# Substitutions in a nanobody against a colicin D immunity domain

The target is a bacterial colicin D immunity protein domain-containing protein.

Target sequence: MTKREQLYYLLEAFKRGEYDIPTFCEAYQDVFYPDIPYDELTHSELAVFDALGEVVARFSPHEDDFKACPGFYRTAKEIEAAIQKASSDLSKQS

Starting nanobody, numbered sequentially along the chain: QVQLQESGGGLVQAGGSLRLSCAASGSDIGDDPVGWYRQAPGKQREFVAISYDGKEEYAGSVKGRFTISRDNAKNTVYLQMNSLEPEDTAVYYCNVIVRHRQYWGQGTQVTVSA

Computed backbone of the complex, before any changes:
């Protein structure tokens, strides 16, 4: 599978309930980074996947992180919302 | 790829000081988010300190005793630990986020004796 195919697969697999949030975040980072697939993706696709990557990179399941630094970390709900937004944004590209 | 190597851990008596280093290679860390975390055997990992967007935040248990810093010329992150207590005994890990990917070091042991 190309990296593009793997990225779309992860979005669909999450939608099907095959990944919990921590597992999605790890898999996403392993596919998209560090070798960003510039030659496989359009500029619009890159923008969507990069924006999702920013949110994923800040995910934490640990309460002490949020107590110490409430403005930096992202909750599981925020990751889920970002995944839904990425899927929506990609479906609007024709 | 970014690789992180922690150093500076060891055995120190209560009230002493250590400075941990986290040397990065493979990419410049610049102003990217950097942090320190720790885990004692049999306990959950614990947030220690983070530096991001010109800000520094500390866990309440270390505030006033520990200072996170960086030296971009050496591509290195530091944790200055003063007034150490036995409860600070743990493996300390550094973390950076470069281009939205997290990288972790292997950890350095800090042991504080009474």
């Amino acid at each position: 599978m190309t990296k593009r195919e793997q990225l779309y697969y992860l979005l669909e697999a999450f939608k099907r309930g095959e990944y919990d949030i921590p597992t999605f975040c790890e898999a996403y980072q392993d596919v998209f980074y560090p070798d960003i697939p510039y030659d496989e993706l359009t500029h619009s696709e890159l923008a969507v996947f990069d924006a999702l990557g920013e949110v994923v990179a800040r995910f934490s399941p640990h309460e002490d992180d949020f107590k110490a630094c409430p403005g930096f970390y992202r909750t599981a709900k925020e990751i889920e919302a970002a995944i839904q937004k990425a899927s929506s944004d990609l479906s609007k590209q024709s | 790829q970014v690789q992180l190597q922690e150093s500076g851990g060891g055995l120190v008596q209560a009230g002493g000081s250590l400075r941990l280093s986290c040397a990065a290679s493979g990419s410049d860390i610049g102003d990217d988010p950097v942090g320190w975390y720790r885990q004692a055997p049999g306990k959950q990992r614990e947030f220690v300190a983070i530096s991001y967007d010109g800000k520094e935040e500390y866990a309440g248990s270390v505030k006033g005793r520990f200072t996170i810093s960086r030296d971009n010329a050496k591509n290195t992150v530091y944790l200055q630990m003063n007034s150490l207590e036995p409860e600070d005994t743990a493996v300390y890990y550094c973390n950076v986020i470069v281009r939205h990917r997290q990288y972790w070091g292997q950890g350095t042991q800090v042991t504080v004796s009474a």

Every structure here is modeled and every binding outcome is predicted from those models, not measured.

## Step 1: Position 103

Proline in place of the binder's Tyr103 is predicted to be deleterious. This CDR3 tyrosine only grazes target Pro34, yet the variant cannot be placed reliably on the target. So marginal a contact explains little; proline's restricted backbone may distort the loop.

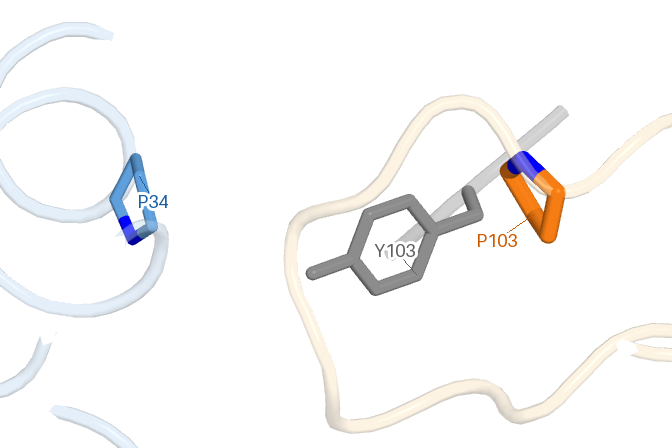
Proline in place of Tyr103 near target Pro34, with the old side chain gray, the new one orange and target residues blue. These views use one predicted model apiece and draw its polar contacts as dashes; the description keeps to bonds found in a majority of the models.

## Step 2: Position 100

Asparagine in place of His100 in CDR3 is predicted to be neutral, so the baseline stands. Both residues lie against target Tyr33, Gly53 and Glu54. Asparagine gains a hydrogen bond to Tyr33 but loses the backbone hydrogen bond to target Gln29, plausibly an even trade.

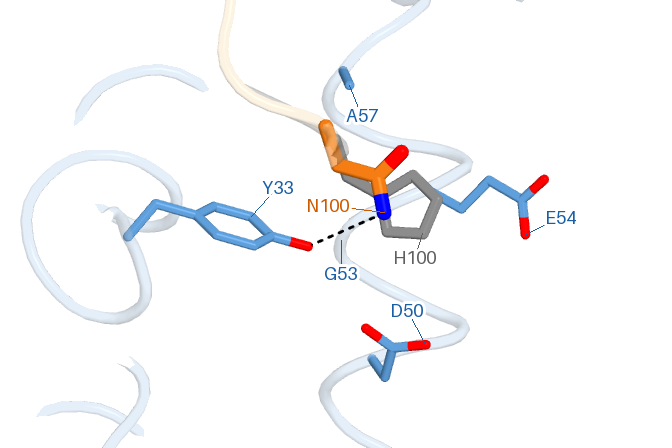
Asparagine in place of His100, with target Tyr33, Gly53 and Glu54.

## Step 3: Position 102

With lysine in place of Gln102, the predicted effect is beneficial, and this variant becomes the baseline. The CDR3 residue's hydrogen bond moves from the backbone of target Ala57 to that of Phe59, and the binder's framework Phe47 gains packing against target Asp64. Lysine's longer reach may allow a better-placed bond.

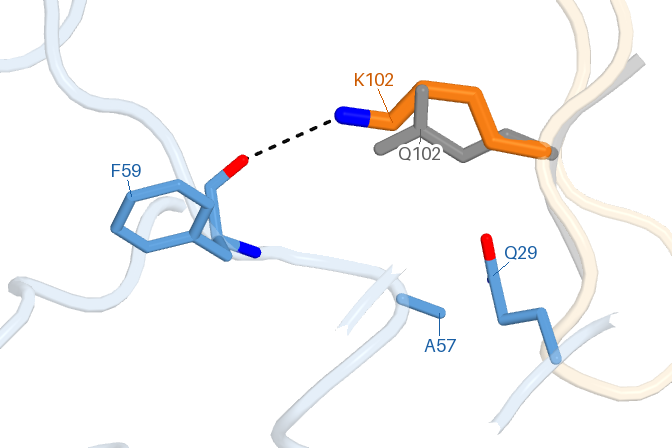
Lysine in place of Gln102, with target Gln29, Ala57 and Phe59.

## Step 4: Positions 52 and 101

Asparagine in place of Tyr52, together with glutamine in place of Arg101, is predicted to be strongly deleterious. In the baseline, the CDR2 tyrosine rests against target Cys69 and Phe72, while the CDR3 arginine contacts target Gln29 and Tyr33 and forms a salt bridge with Asp30. The variant has no dependable binding geometry. Losing the ring, the charge or both could be responsible.

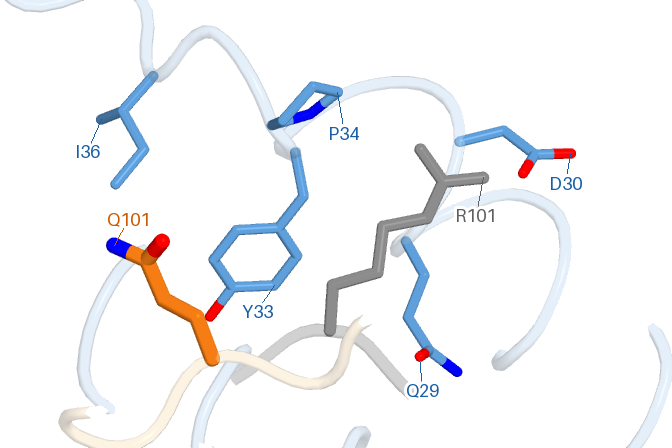
Glutamine in place of Arg101, with target Gln29, Asp30 and Tyr33.

## Step 5: Position 100

Asparagine in place of His100, now alongside Lys102, is predicted to be deleterious and is not kept. Asparagine preserves histidine's contacts, including the backbone bond to target Gln29, and adds a hydrogen bond to Tyr33 and contact with Ala57. Those gains do not explain the decline, although the binder's Phe47 does lose its packing against target Asp64.

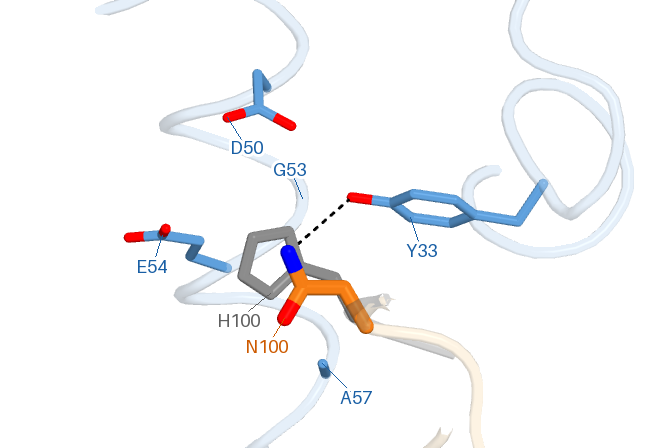
Asparagine in place of His100, with target Tyr33, Glu54 and Ala57.

## Step 6: Positions 57 and 100

Phenylalanine in place of Glu57 and asparagine in place of His100 are jointly predicted to be beneficial, and both enter the baseline. Asn100 again adds a hydrogen bond to target Tyr33. In CDR2, the phenylalanine touches target Cys69, as the glutamate did.

This variant differs from step 5 only at position 57, so the gain points to phenylalanine. An aromatic face probably suits the cysteine's sulfur better than a carboxylate does.

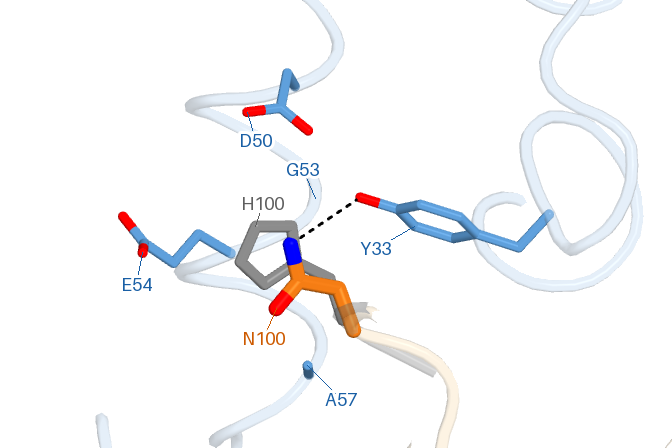
Asparagine in place of His100, beside target Tyr33, Gly53 and Glu54.

## Step 7: Position 58

For asparagine in place of Tyr58, the prediction is neutral, and the baseline keeps tyrosine. Either CDR2 side chain merely brushes target Ala68, which suggests that the interface depends little on this ring.

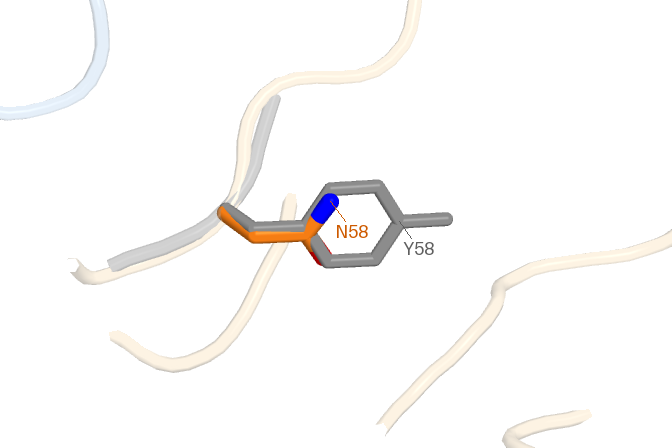
Asparagine in place of Tyr58, with no target residue near enough to be drawn.

## Step 8: Positions 99 and 100

Glycine in place of Arg99, combined with arginine in place of Asn100, is predicted to be deleterious. CDR3 position 99 has only glancing contact with target Tyr33 either way. Arg100 gains a salt bridge to target Asp50 but gives up the hydrogen bond to Tyr33. That exchange may be unfavorable, or glycine may loosen the loop; the pair leaves this unresolved.

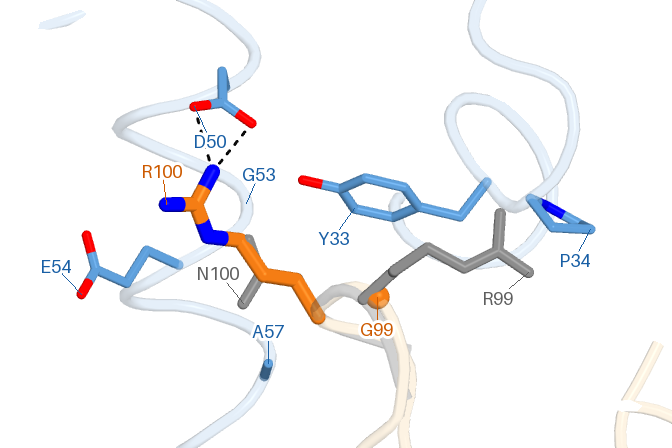
Arginine in place of Asn100 and glycine in place of Arg99, with target Tyr33, Asp50 and Glu54.

## Step 9: Positions 52 and 102

A strongly deleterious effect is predicted for glycine in place of Tyr52 with arginine in place of Lys102. The model finds no convincing arrangement for the complex. Glycine removes the ring that covers target Cys69 and Phe72, while arginine keeps the charge but changes the group that bonds to the backbone of target Phe59. Losing the ring seems the harsher change, though neither is tested alone.

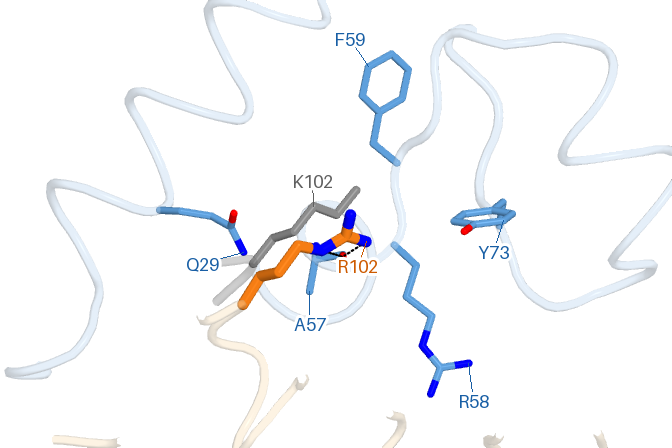
Arginine in place of Lys102, with target Ala57, Arg58 and Phe59.

## Step 10: Position 50

Phenylalanine in place of Ile50 is predicted to be beneficial and is carried forward. This CDR2 position keeps its contacts with target Cys69 and Phe72, and the larger ring probably fills the space against that loop more fully. The binder's Phe47 now reaches Cys69 too, while its Ile97 loses contact with target Ala57.

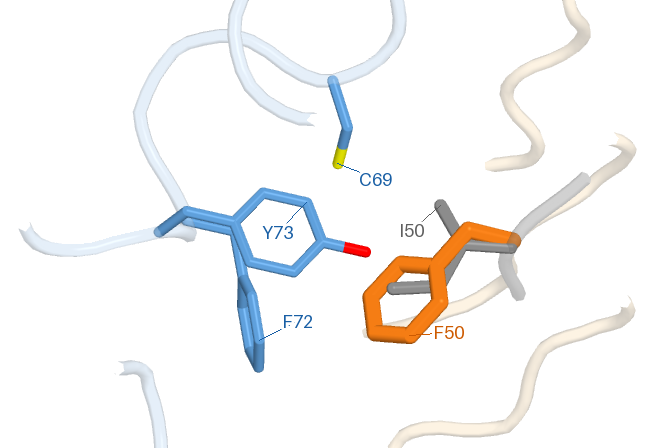
Phenylalanine in place of Ile50, with target Cys69, Phe72 and Tyr73.

## Step 11: Position 57

Isoleucine in place of Phe57 is predicted to be strongly deleterious. It still touches target Cys69 and adds Ala68, but other contacts disappear: binder Phe47 with target Tyr73, binder Tyr52 with Cys69, and binder Arg101 with target Pro34. Hydrophobicity alone appears insufficient here. The flat ring may help seat the neighboring aromatics in a way that a branched side chain cannot.

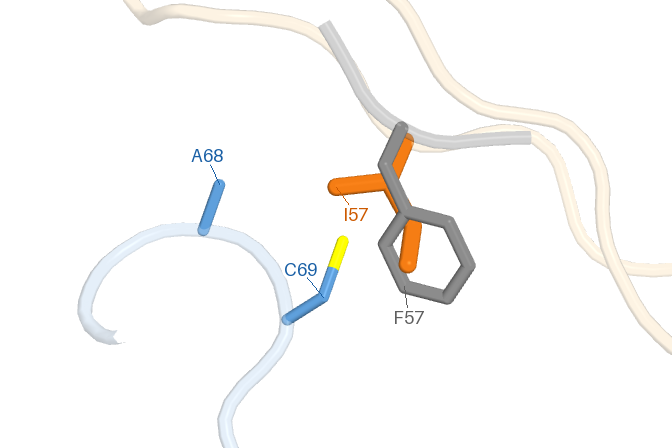
Isoleucine in place of Phe57, with target Ala68 and Cys69.

## Step 12: Positions 58 and 101

The prediction is beneficial for phenylalanine in place of Tyr58 together with lysine in place of Arg101, and both join the baseline. Position 58 remains at the fringe of target Ala68. Lysine keeps the salt bridge to target Asp30 and the contact with Tyr33, but no longer reaches Pro34. The contacts do not account for the gain, and neither substitution can be credited alone.

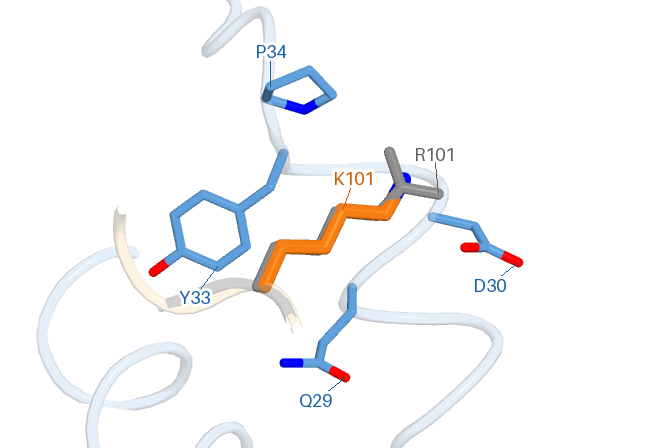
Lysine in place of Arg101, with target Asp30, Tyr33 and Pro34.

## Step 13: Positions 57 and 102

Isoleucine in place of Phe57, paired with tyrosine in place of Lys102, is predicted to be strongly deleterious. The variant's placement is uncertain, and it lacks both the ring against target Cys69 and the amine that bonds to the backbone of target Phe59. Ile57 was costly by itself in step 11, so little can be concluded about the tyrosine.

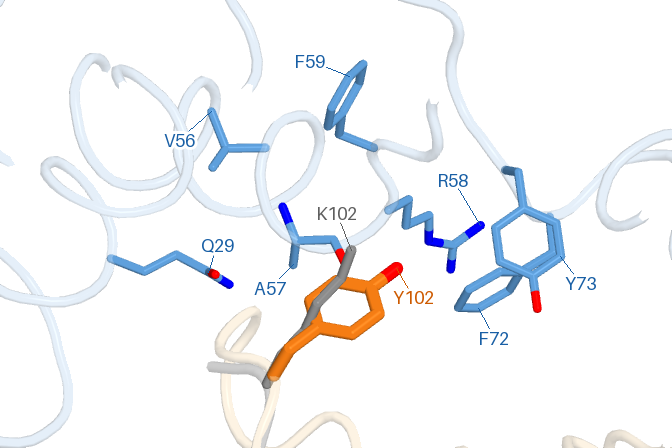
Tyrosine in place of Lys102, laid onto the earlier design's pose, with target Ala57, Phe59 and Tyr73.

## Step 14: Positions 52 and 59

With aspartate in place of Tyr52 and isoleucine in place of Ala59, both in CDR2, the predicted result is deleterious. Aspartate loses target Cys69 and scarcely reaches Phe72. Isoleucine does not maintain even alanine's faint contact with target Ala68. A short, charged side chain is probably a poor match for the nonpolar surface that tyrosine covered, though isoleucine may contribute to the decline.

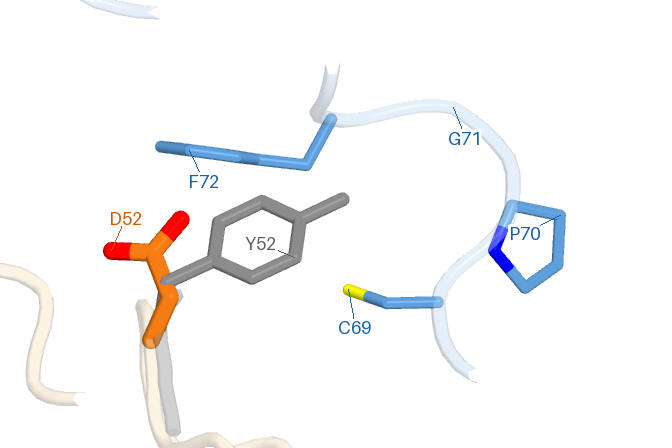
Aspartate in place of Tyr52, with target Cys69, Pro70 and Phe72.

## Step 15: Positions 50 and 57

Serine in place of Phe50 plus isoleucine in place of Phe57 is predicted to be strongly deleterious. No trustworthy complex emerges. Both rings lay against target Cys69, and Phe50 also met target Phe72. A small, polar serine would probably leave a gap there, but the known predicted cost of Ile57 obscures its share.

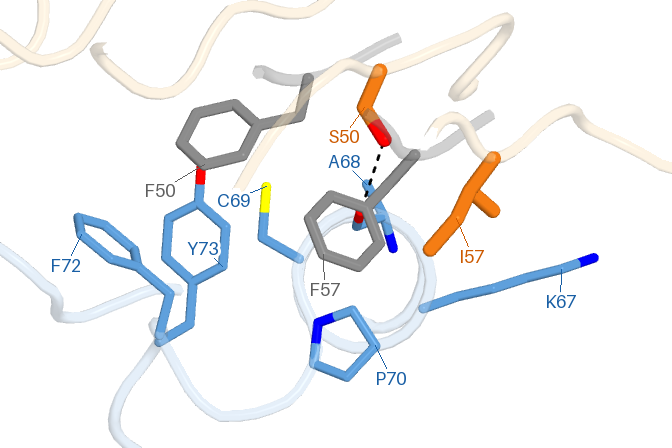
Serine in place of Phe50 and isoleucine in place of Phe57, with target Ala68, Cys69 and Phe72.

## Step 16: Positions 50 and 57

Threonine in place of Phe50 and tyrosine in place of Phe57 together give a strongly deleterious prediction. The binder again has no well-defined position on the target. Tyrosine preserves a ring that could meet target Cys69, so suspicion falls on the lost bulk at position 50, although the added hydroxyl at 57 cannot be ruled out.

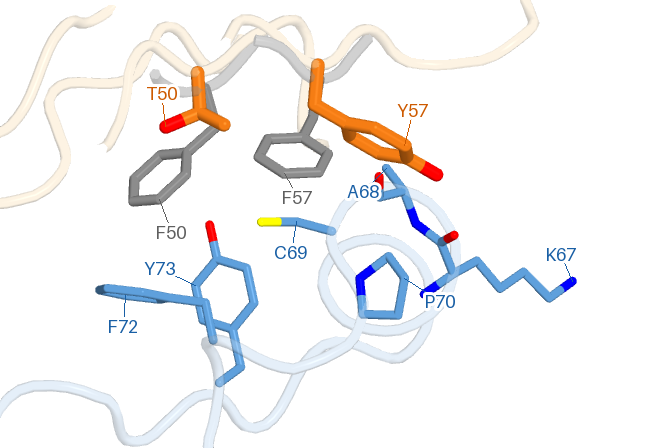
Threonine in place of Phe50 and tyrosine in place of Phe57, laid onto the earlier design's pose, with target Cys69 and Phe72.

## Step 17: Positions 50 and 102

Threonine in place of Phe50, accompanied by valine in place of Lys102, is predicted to be strongly deleterious. Threonine retains target Cys69 but loses Phe72. Val102 gives up the bond to target Phe59, instead touching Gln29 and Ala57 and bonding to Gln29 through its backbone.

Binder Phe57 and Ile97 gain contacts with target Pro70 and Ala57, respectively, but framework Phe47 loses its hold on target Asp64 and Tyr73. The interface appears to shift unfavorably, and either substitution could drive this.

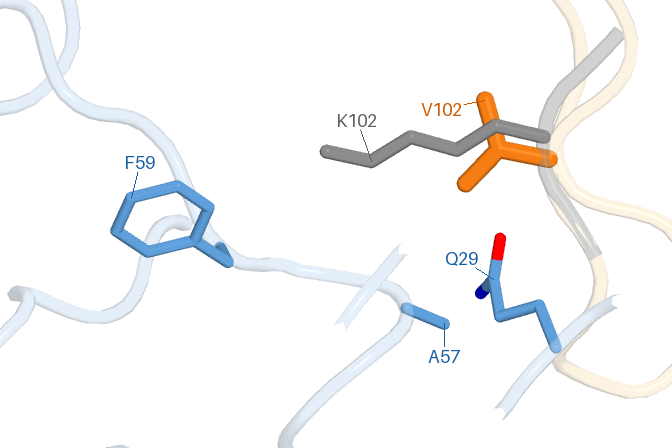
Valine in place of Lys102, with target Gln29, Ala57 and Phe59.

## The resulting design

The best design is the baseline from step 12, which carries Phe50, Phe57, Phe58, Asn100, Lys101 and Lys102. It is predicted to be far better than the starting nanobody, and its interface is modeled with confidence.

Final sequence: QVQLQESGGGLVQAGGSLRLSCAASGSDIGDDPVGWYRQAPGKQREFVAFSYDGKEFFAGSVKGRFTISRDNAKNTVYLQMNSLEPEDTAVYYCNVIVRNKKYWGQGTQVTVSA

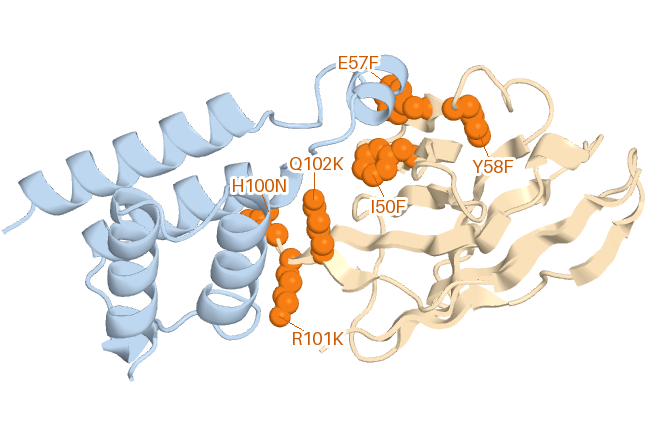
The whole final complex, with the target pale blue, the binder pale orange and side chains that differ from the start as orange spheres.

## What this target wants from a binder

The predictions favor aromatic side chains around the target loop bearing Cys69 and Phe72, supplied by binder Phe50, Tyr52 and Phe57. The evidence is most direct at 50 and 57, since Tyr52 is only replaced in paired substitutions. Binder Pro33 and Ile97 add nonpolar contact with Phe72.

In CDR3, they favor lysine at 102, hydrogen-bonded to the backbone of target Phe59, and are consistent with keeping a positive charge at 101 opposite target Asp30. Asn100 bonds to target Gln29 and Tyr33 but shows no benefit by itself.

The binder's framework also carries the modeled interface, though it is never varied. Tyr37 hydrogen-bonds to target Tyr73, Arg45 forms salt bridges with target Asp64 and Asp65, and Phe47 lies against target Asp64, Asp65, Ala68, Cys69 and Tyr73.

The predictions disfavor isoleucine at 57, proline at 103, and variants with small or polar replacements for the rings at 50 and 52. They favor preserving the aromatic cluster even where a substitution offers new contacts.